# Fitting a nanobody to a Ruminococcus DUF6075 protein

How does a binder cover a surface where greasy and aromatic side chains lie among polar and charged ones? Burying hydrocarbon is favorable, but a polar group stripped of water needs a new partner. That is the problem posed by this site, built from helices and loops of a DUF6075 family protein from Ruminococcus.

The target sequence, possibly a single domain of the protein: KMEIIFDSKRHEELFHKLIKKCKRVRADTISVMYLLALACYDEAQASQMFNFESNCICPENFNQPWQTSGSVRAIRLAFVLWNGYPTEEHQEKNNVYNIFGYSEWDKFFLQAIKLRFQI

The starting nanobody: QLQLVESGGGLVQAGGSMRLSCAASGSGSVFMDGWHRQAPGKQRELVAAILSRSTDYDDSVKGRFTISRDNTKNTVYLQMNSLKVEDTAVYYCARLVLGSGRVPLYWGQGTQVTVSS

Every structure here, and every gain or loss, is computed rather than measured. Numbering runs sequentially along each chain and follows no antibody scheme. All swaps are in the binder, and each variant is built on and compared with the current lead, initially the starting nanobody.

## The binder's CDR2 and CDR3 loops

What happens when Arg53Gly removes a long, positive side chain from CDR2? Predicted binding is reduced. Neither the start nor this variant can be placed reliably on the target, so no particular contact explains the loss.

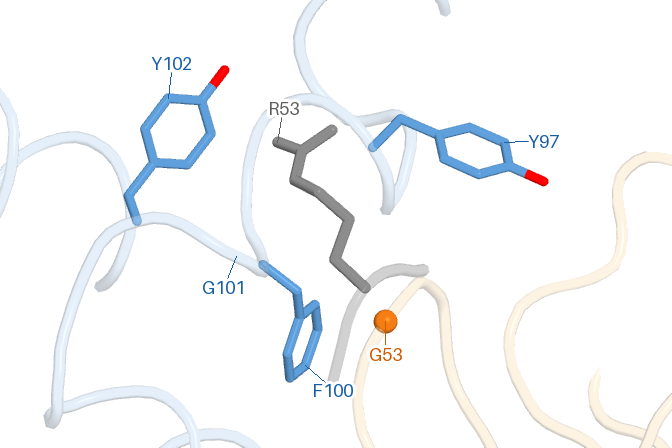
Arg53Gly, with the old side chain in gray, the new residue in orange, and target Tyr97, Phe100, Gly101 and Tyr102 in blue. Only one of the repeated predictions is pictured each time, with dashes for its possible hydrogen bonds; the text follows the consensus of the predictions, so the two can differ.

What about adding a positive charge to CDR3 with Leu105Arg? The swap is predicted to be deleterious. Arginine is harder to bury than leucine, but without a dependable complex that explanation is a guess.

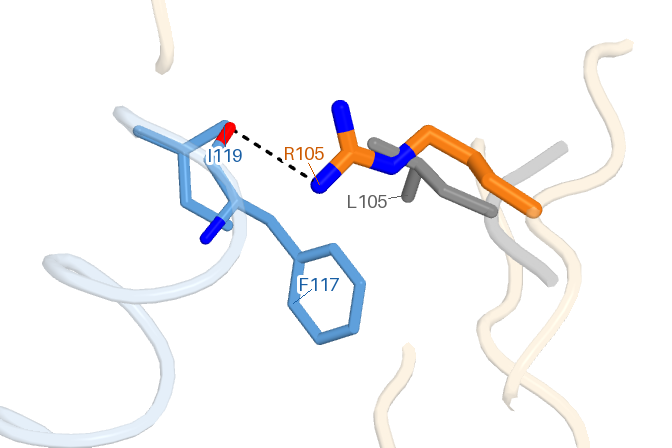
Leu105Arg with target Phe117 and Ile119.

How does Ser54Arg + Asp56Ser fare, making CDR2 more positive at two places? It comes out behind in the prediction. Its placement is uncertain, and the two swaps cannot be judged separately.

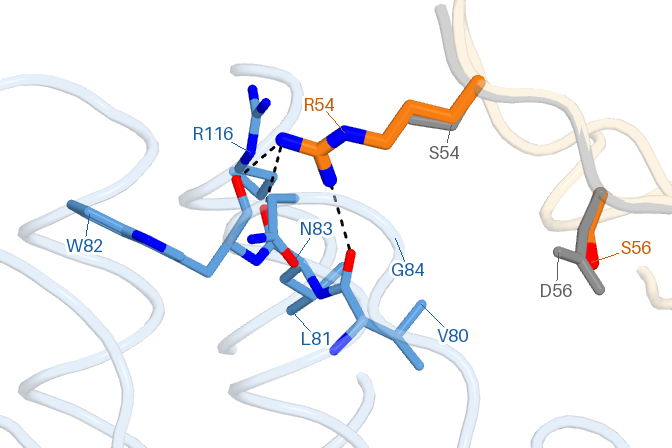
Ser54Arg + Asp56Ser with target residues including Val80, Trp82 and Arg116.

Suppose Leu51Ser + Leu105Phe trades one leucine for a small polar residue and another for a ring? The variant is a poorer predicted binder. Both loops change at once, and no trustworthy structure shows which matters.

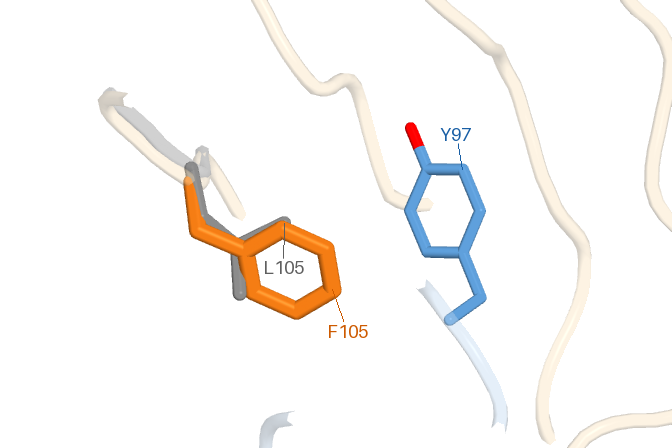
Leu105Phe with target Tyr97.

What does Val103Gly do in CDR3? It is inferior by the score. Glycine gives up hydrophobic surface and loosens the backbone, either of which might be costly, though the docking remains unresolved.

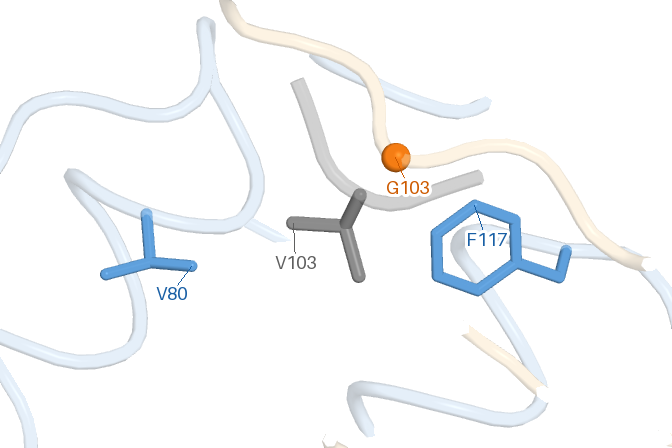
Val103Gly with target Val80 and Phe117.

And if Ser52Phe adds hydrophobic surface to CDR2? Predicted binding is reduced. A large ring replaces a small hydroxyl-bearing side chain without giving the nanobody a definite seat on the target.

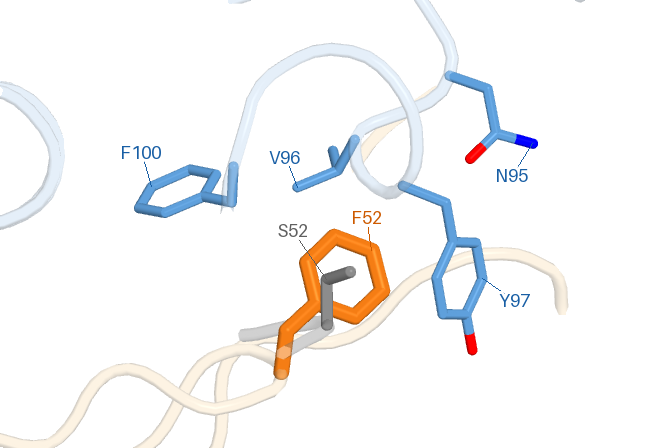
Ser52Phe with target Asn95, Val96, Tyr97 and Phe100.

What if Arg53His + Ser54Arg moves the arginine one step along the loop? The pair is predicted to be deleterious. Net charge changes little, so side-chain position or shape may matter, but there are no reliable contacts to consult.

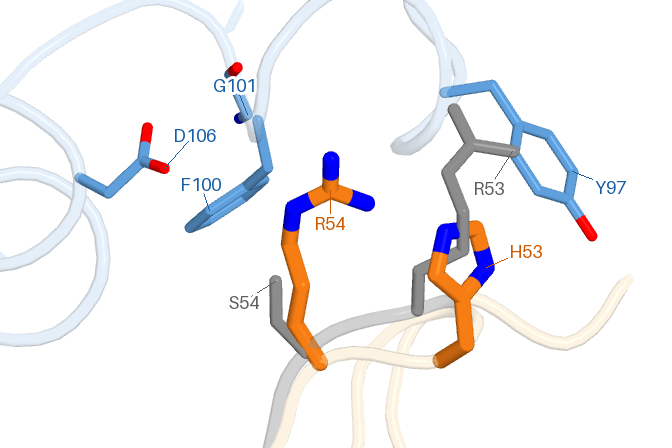
Arg53His + Ser54Arg with target Tyr97, Phe100, Gly101 and Asp106.

How does CDR2 take a negative charge, as in Ser52Asp? The variant falls behind in the prediction, its orientation still unsettled. In this background, neither an acid nor an aromatic ring improves on serine.

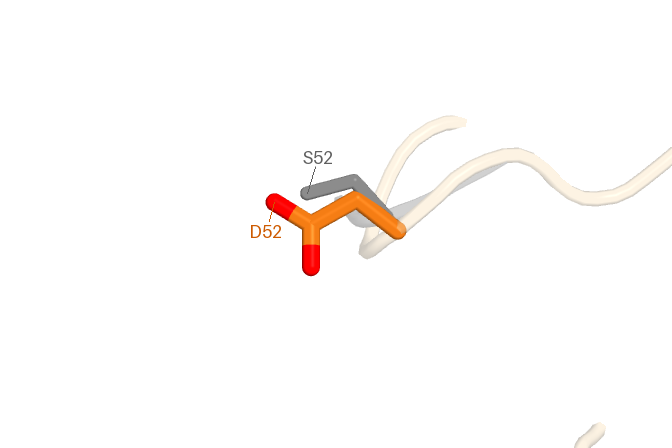
Close-up of Ser52Asp.

What does Ser54Arg do alone? It gives a poorer predicted binder, again with no clear binding geometry. This swap may therefore have contributed to the losses of both pairs that contained it.

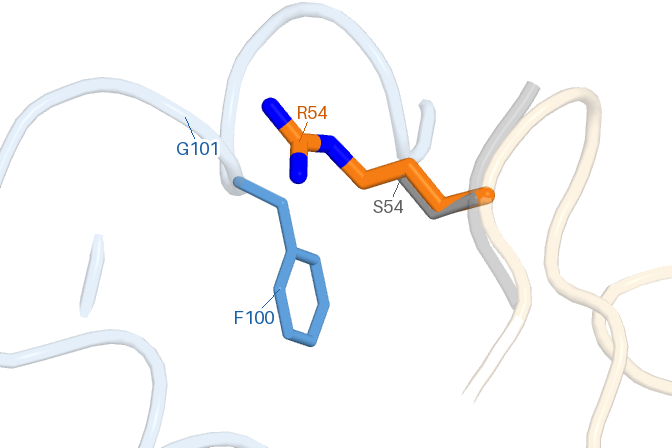
Ser54Arg with target Phe100 and Gly101.

What comes of rearranging the loop's charges with Ser54Asp + Asp56Arg? The result is inferior by the score, and the complex is too uncertain to say why. The starting nanobody remains the current lead.

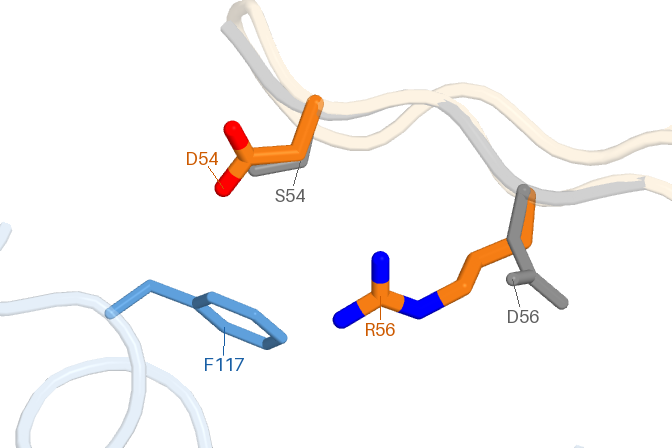
Ser54Asp + Asp56Arg with target Phe117.

## CDR1, CDR2 and the surface around target Phe100

What happens when Ser29Asp + Ser54Val puts an acid in CDR1 and a small hydrophobic residue in CDR2? Predicted binding is greatly improved, and this variant becomes the current lead. The nanobody now has a credible placement, with its Val54 against target Asp106 and Leu110, while its Asp29 makes no consistent contact.

Valine can plausibly cover the leucine and the carbon portion of the aspartate, which suits the losses seen whenever position 54 carries a charge. Still, the swaps arrive together, and Asp29 could help indirectly.

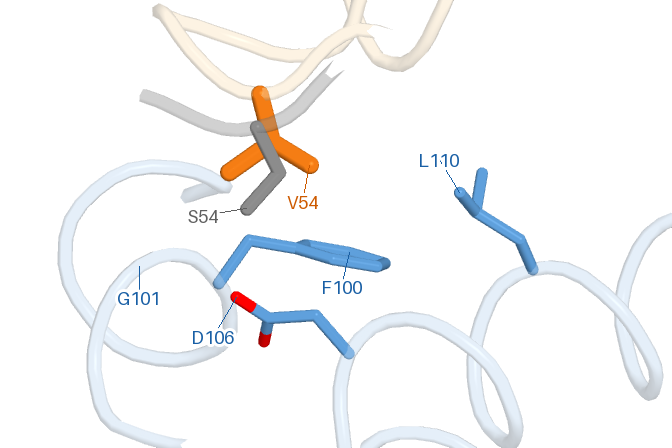
Ser54Val with target Phe100, Gly101, Asp106 and Leu110.

What about Leu51Asp, nearby in CDR2? It is predicted to be strongly deleterious. Binder Leu51 rests against target Phe100 and Leu110, and with aspartate the complex is no longer well defined. The likely reason is that a carboxylate loses that hydrophobic packing and finds nothing there to replace its water.

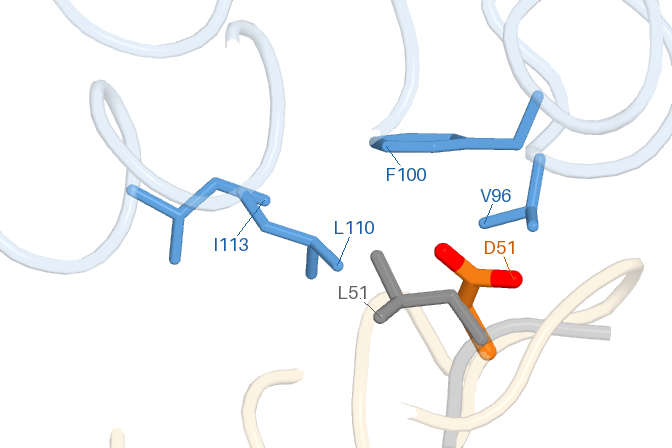
Leu51Asp with target Val96, Phe100, Leu110 and Ile113.

How does CDR1 respond when Phe31Leu replaces a ring with a branched chain? The variant comes out ahead in the prediction, and the swap is kept. Phenylalanine contacts target Leu77, Phe100 and Ile113, whereas leucine meets target Val96. Binder Arg53 also gains contact with target Gly101. Perhaps the smaller residue lets the loops settle more comfortably while keeping this spot hydrophobic.

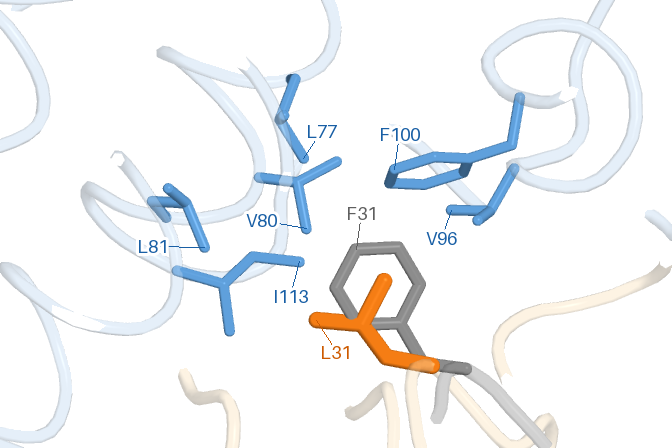
Phe31Leu with target residues including Leu77, Val96, Phe100 and Ile113.

## CDR3, binder position 53 and their target neighbors

What does the opposite exchange, Leu98Phe, do in CDR3? Predicted binding is reduced. Leucine only grazes target Val80 and Val96, while the ring presses against Val80 and Asn94, and binder Met32 gains contact with target Leu110. The added packing does not explain the loss, although covering polar Asn94 with a ring could carry a cost.

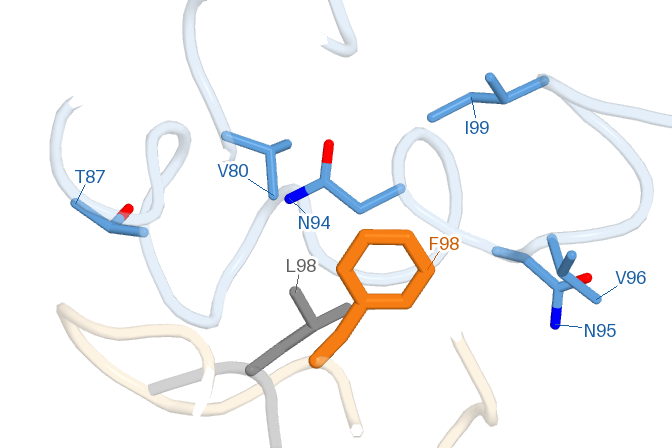
Leu98Phe with target residues including Val80, Asn94 and Val96.

Suppose Arg53Gly + Gly101Ser adds a glycine to CDR2 and takes one from CDR3? The variant is a far poorer predicted binder and has no dependable placement. In the current lead, binder Arg53 hydrogen-bonds to the backbone of target Phe100 and lies against target Gly101. The binder's own Gly101 just brushes target Asn83 and Gly84.

Losing the arginine's hold is a reasonable explanation, since Arg53Gly alone also sets back the starting nanobody. Serine might additionally disturb a turn that needs glycine.

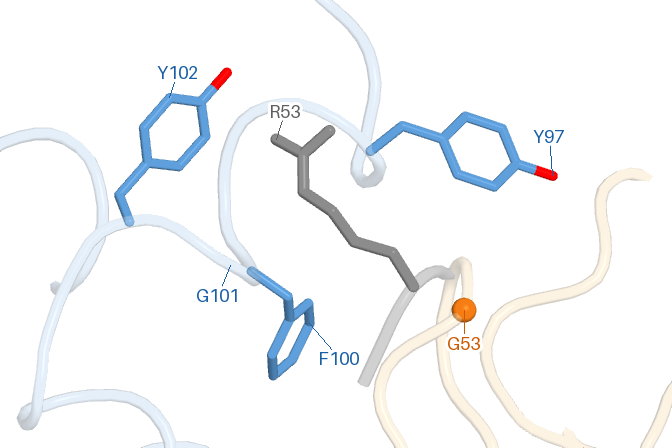
Arg53Gly with target Tyr97, Phe100, Gly101 and Tyr102.

What follows when Leu96Ile moves a side-chain branch closer to the backbone? The variant is far superior by the score and becomes the current lead. Both isomers contact target Phe117. Elsewhere, binder Arg53 gains a hydrogen bond to target Tyr97 and gives up its contact with target Gly101. The local contacts do not account for so large a gain, but isoleucine may adjust how CDR3, and with it the whole nanobody, sits.

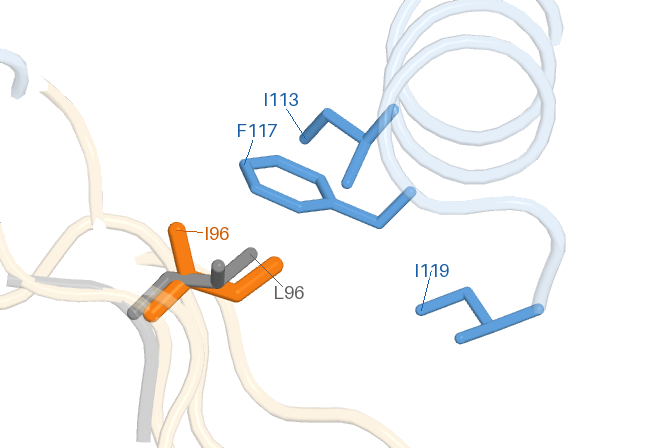
Leu96Ile with target Ile113, Phe117 and Ile119.

How does Ile96Leu + Val103Leu fare, with leucine at both CDR3 positions? It comes out far behind in the prediction. Position 96 still touches target Phe117. Leu103 keeps valine's contacts with target Val80 and Phe117 and adds Leu81 and Gly84, while binder Asp56 gains a salt bridge to target Lys114.

However, binder Arg53 loses both its hydrogen bond and its packing with target Tyr97, and binder Trp107 leaves target Ile119. Undoing the isoleucine swap could explain much of the decline, so the effect of Leu103 itself remains open.

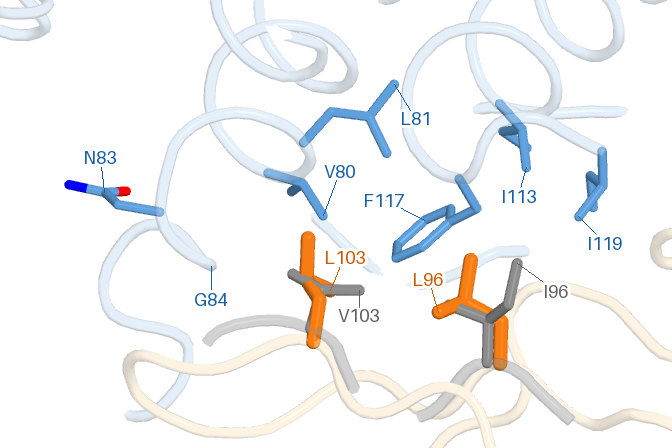
Ile96Leu + Val103Leu with target residues including Val80, Leu81, Gly84 and Phe117.

## The whole interface

The best design overall carries Ser29Asp + Phe31Leu + Ser54Val + Leu96Ile. It is a far better predicted binder than the start, and its interface is modelled with confidence.

Its sequence: QLQLVESGGGLVQAGGSMRLSCAASGSGDVLMDGWHRQAPGKQRELVAAILSRVTDYDDSVKGRFTISRDNTKNTVYLQMNSLKVEDTAVYYCARIVLGSGRVPLYWGQGTQVTVSS

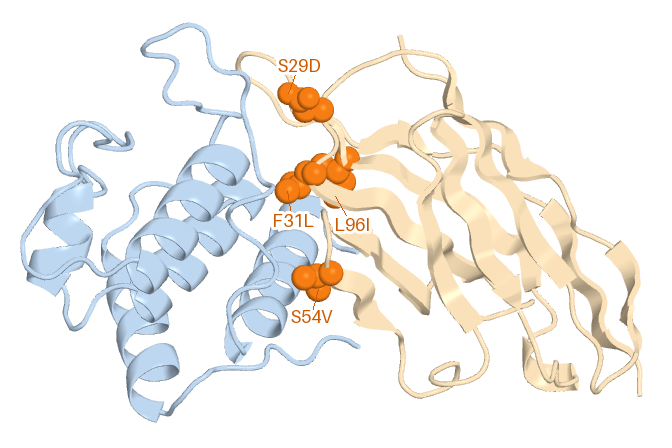
The final complex, with the target in pale blue, the binder in pale orange, and side chains that differ from the start as orange spheres.

So what does this target want? The predictions favor a hydrophobic center made of moderately sized side chains. Binder Leu31 covers target Val96, Phe100 and Ile113, Leu51 meets target Phe100 and Leu110, and Val54 lies against target Phe100 and Asp106. Binder Ile96, Val103 and Leu105 gather around target Phe117, with isoleucine much preferred to leucine at 96. Framework His36 and Trp107 contact target Ile119.

Along the target's loops, the predictions favor a long hydrogen-bond donor at binder position 53, where arginine bonds to target Tyr97, Tyr102 and the Phe100 backbone. Beside it, the small Ser52 rests on target Tyr97, and in CDR3 the backbone of Arg102 pairs with that of target Asn83.

The predictions disfavor the charged residues tried at binder positions 51, 52, 54 and 105, glycine at 53 or 103, and phenylalanine at 31, 52 or 98, although several of these lessons rest on uncertain complexes. On this surface, they reward side chains of the right shape more than added bulk or extra contacts.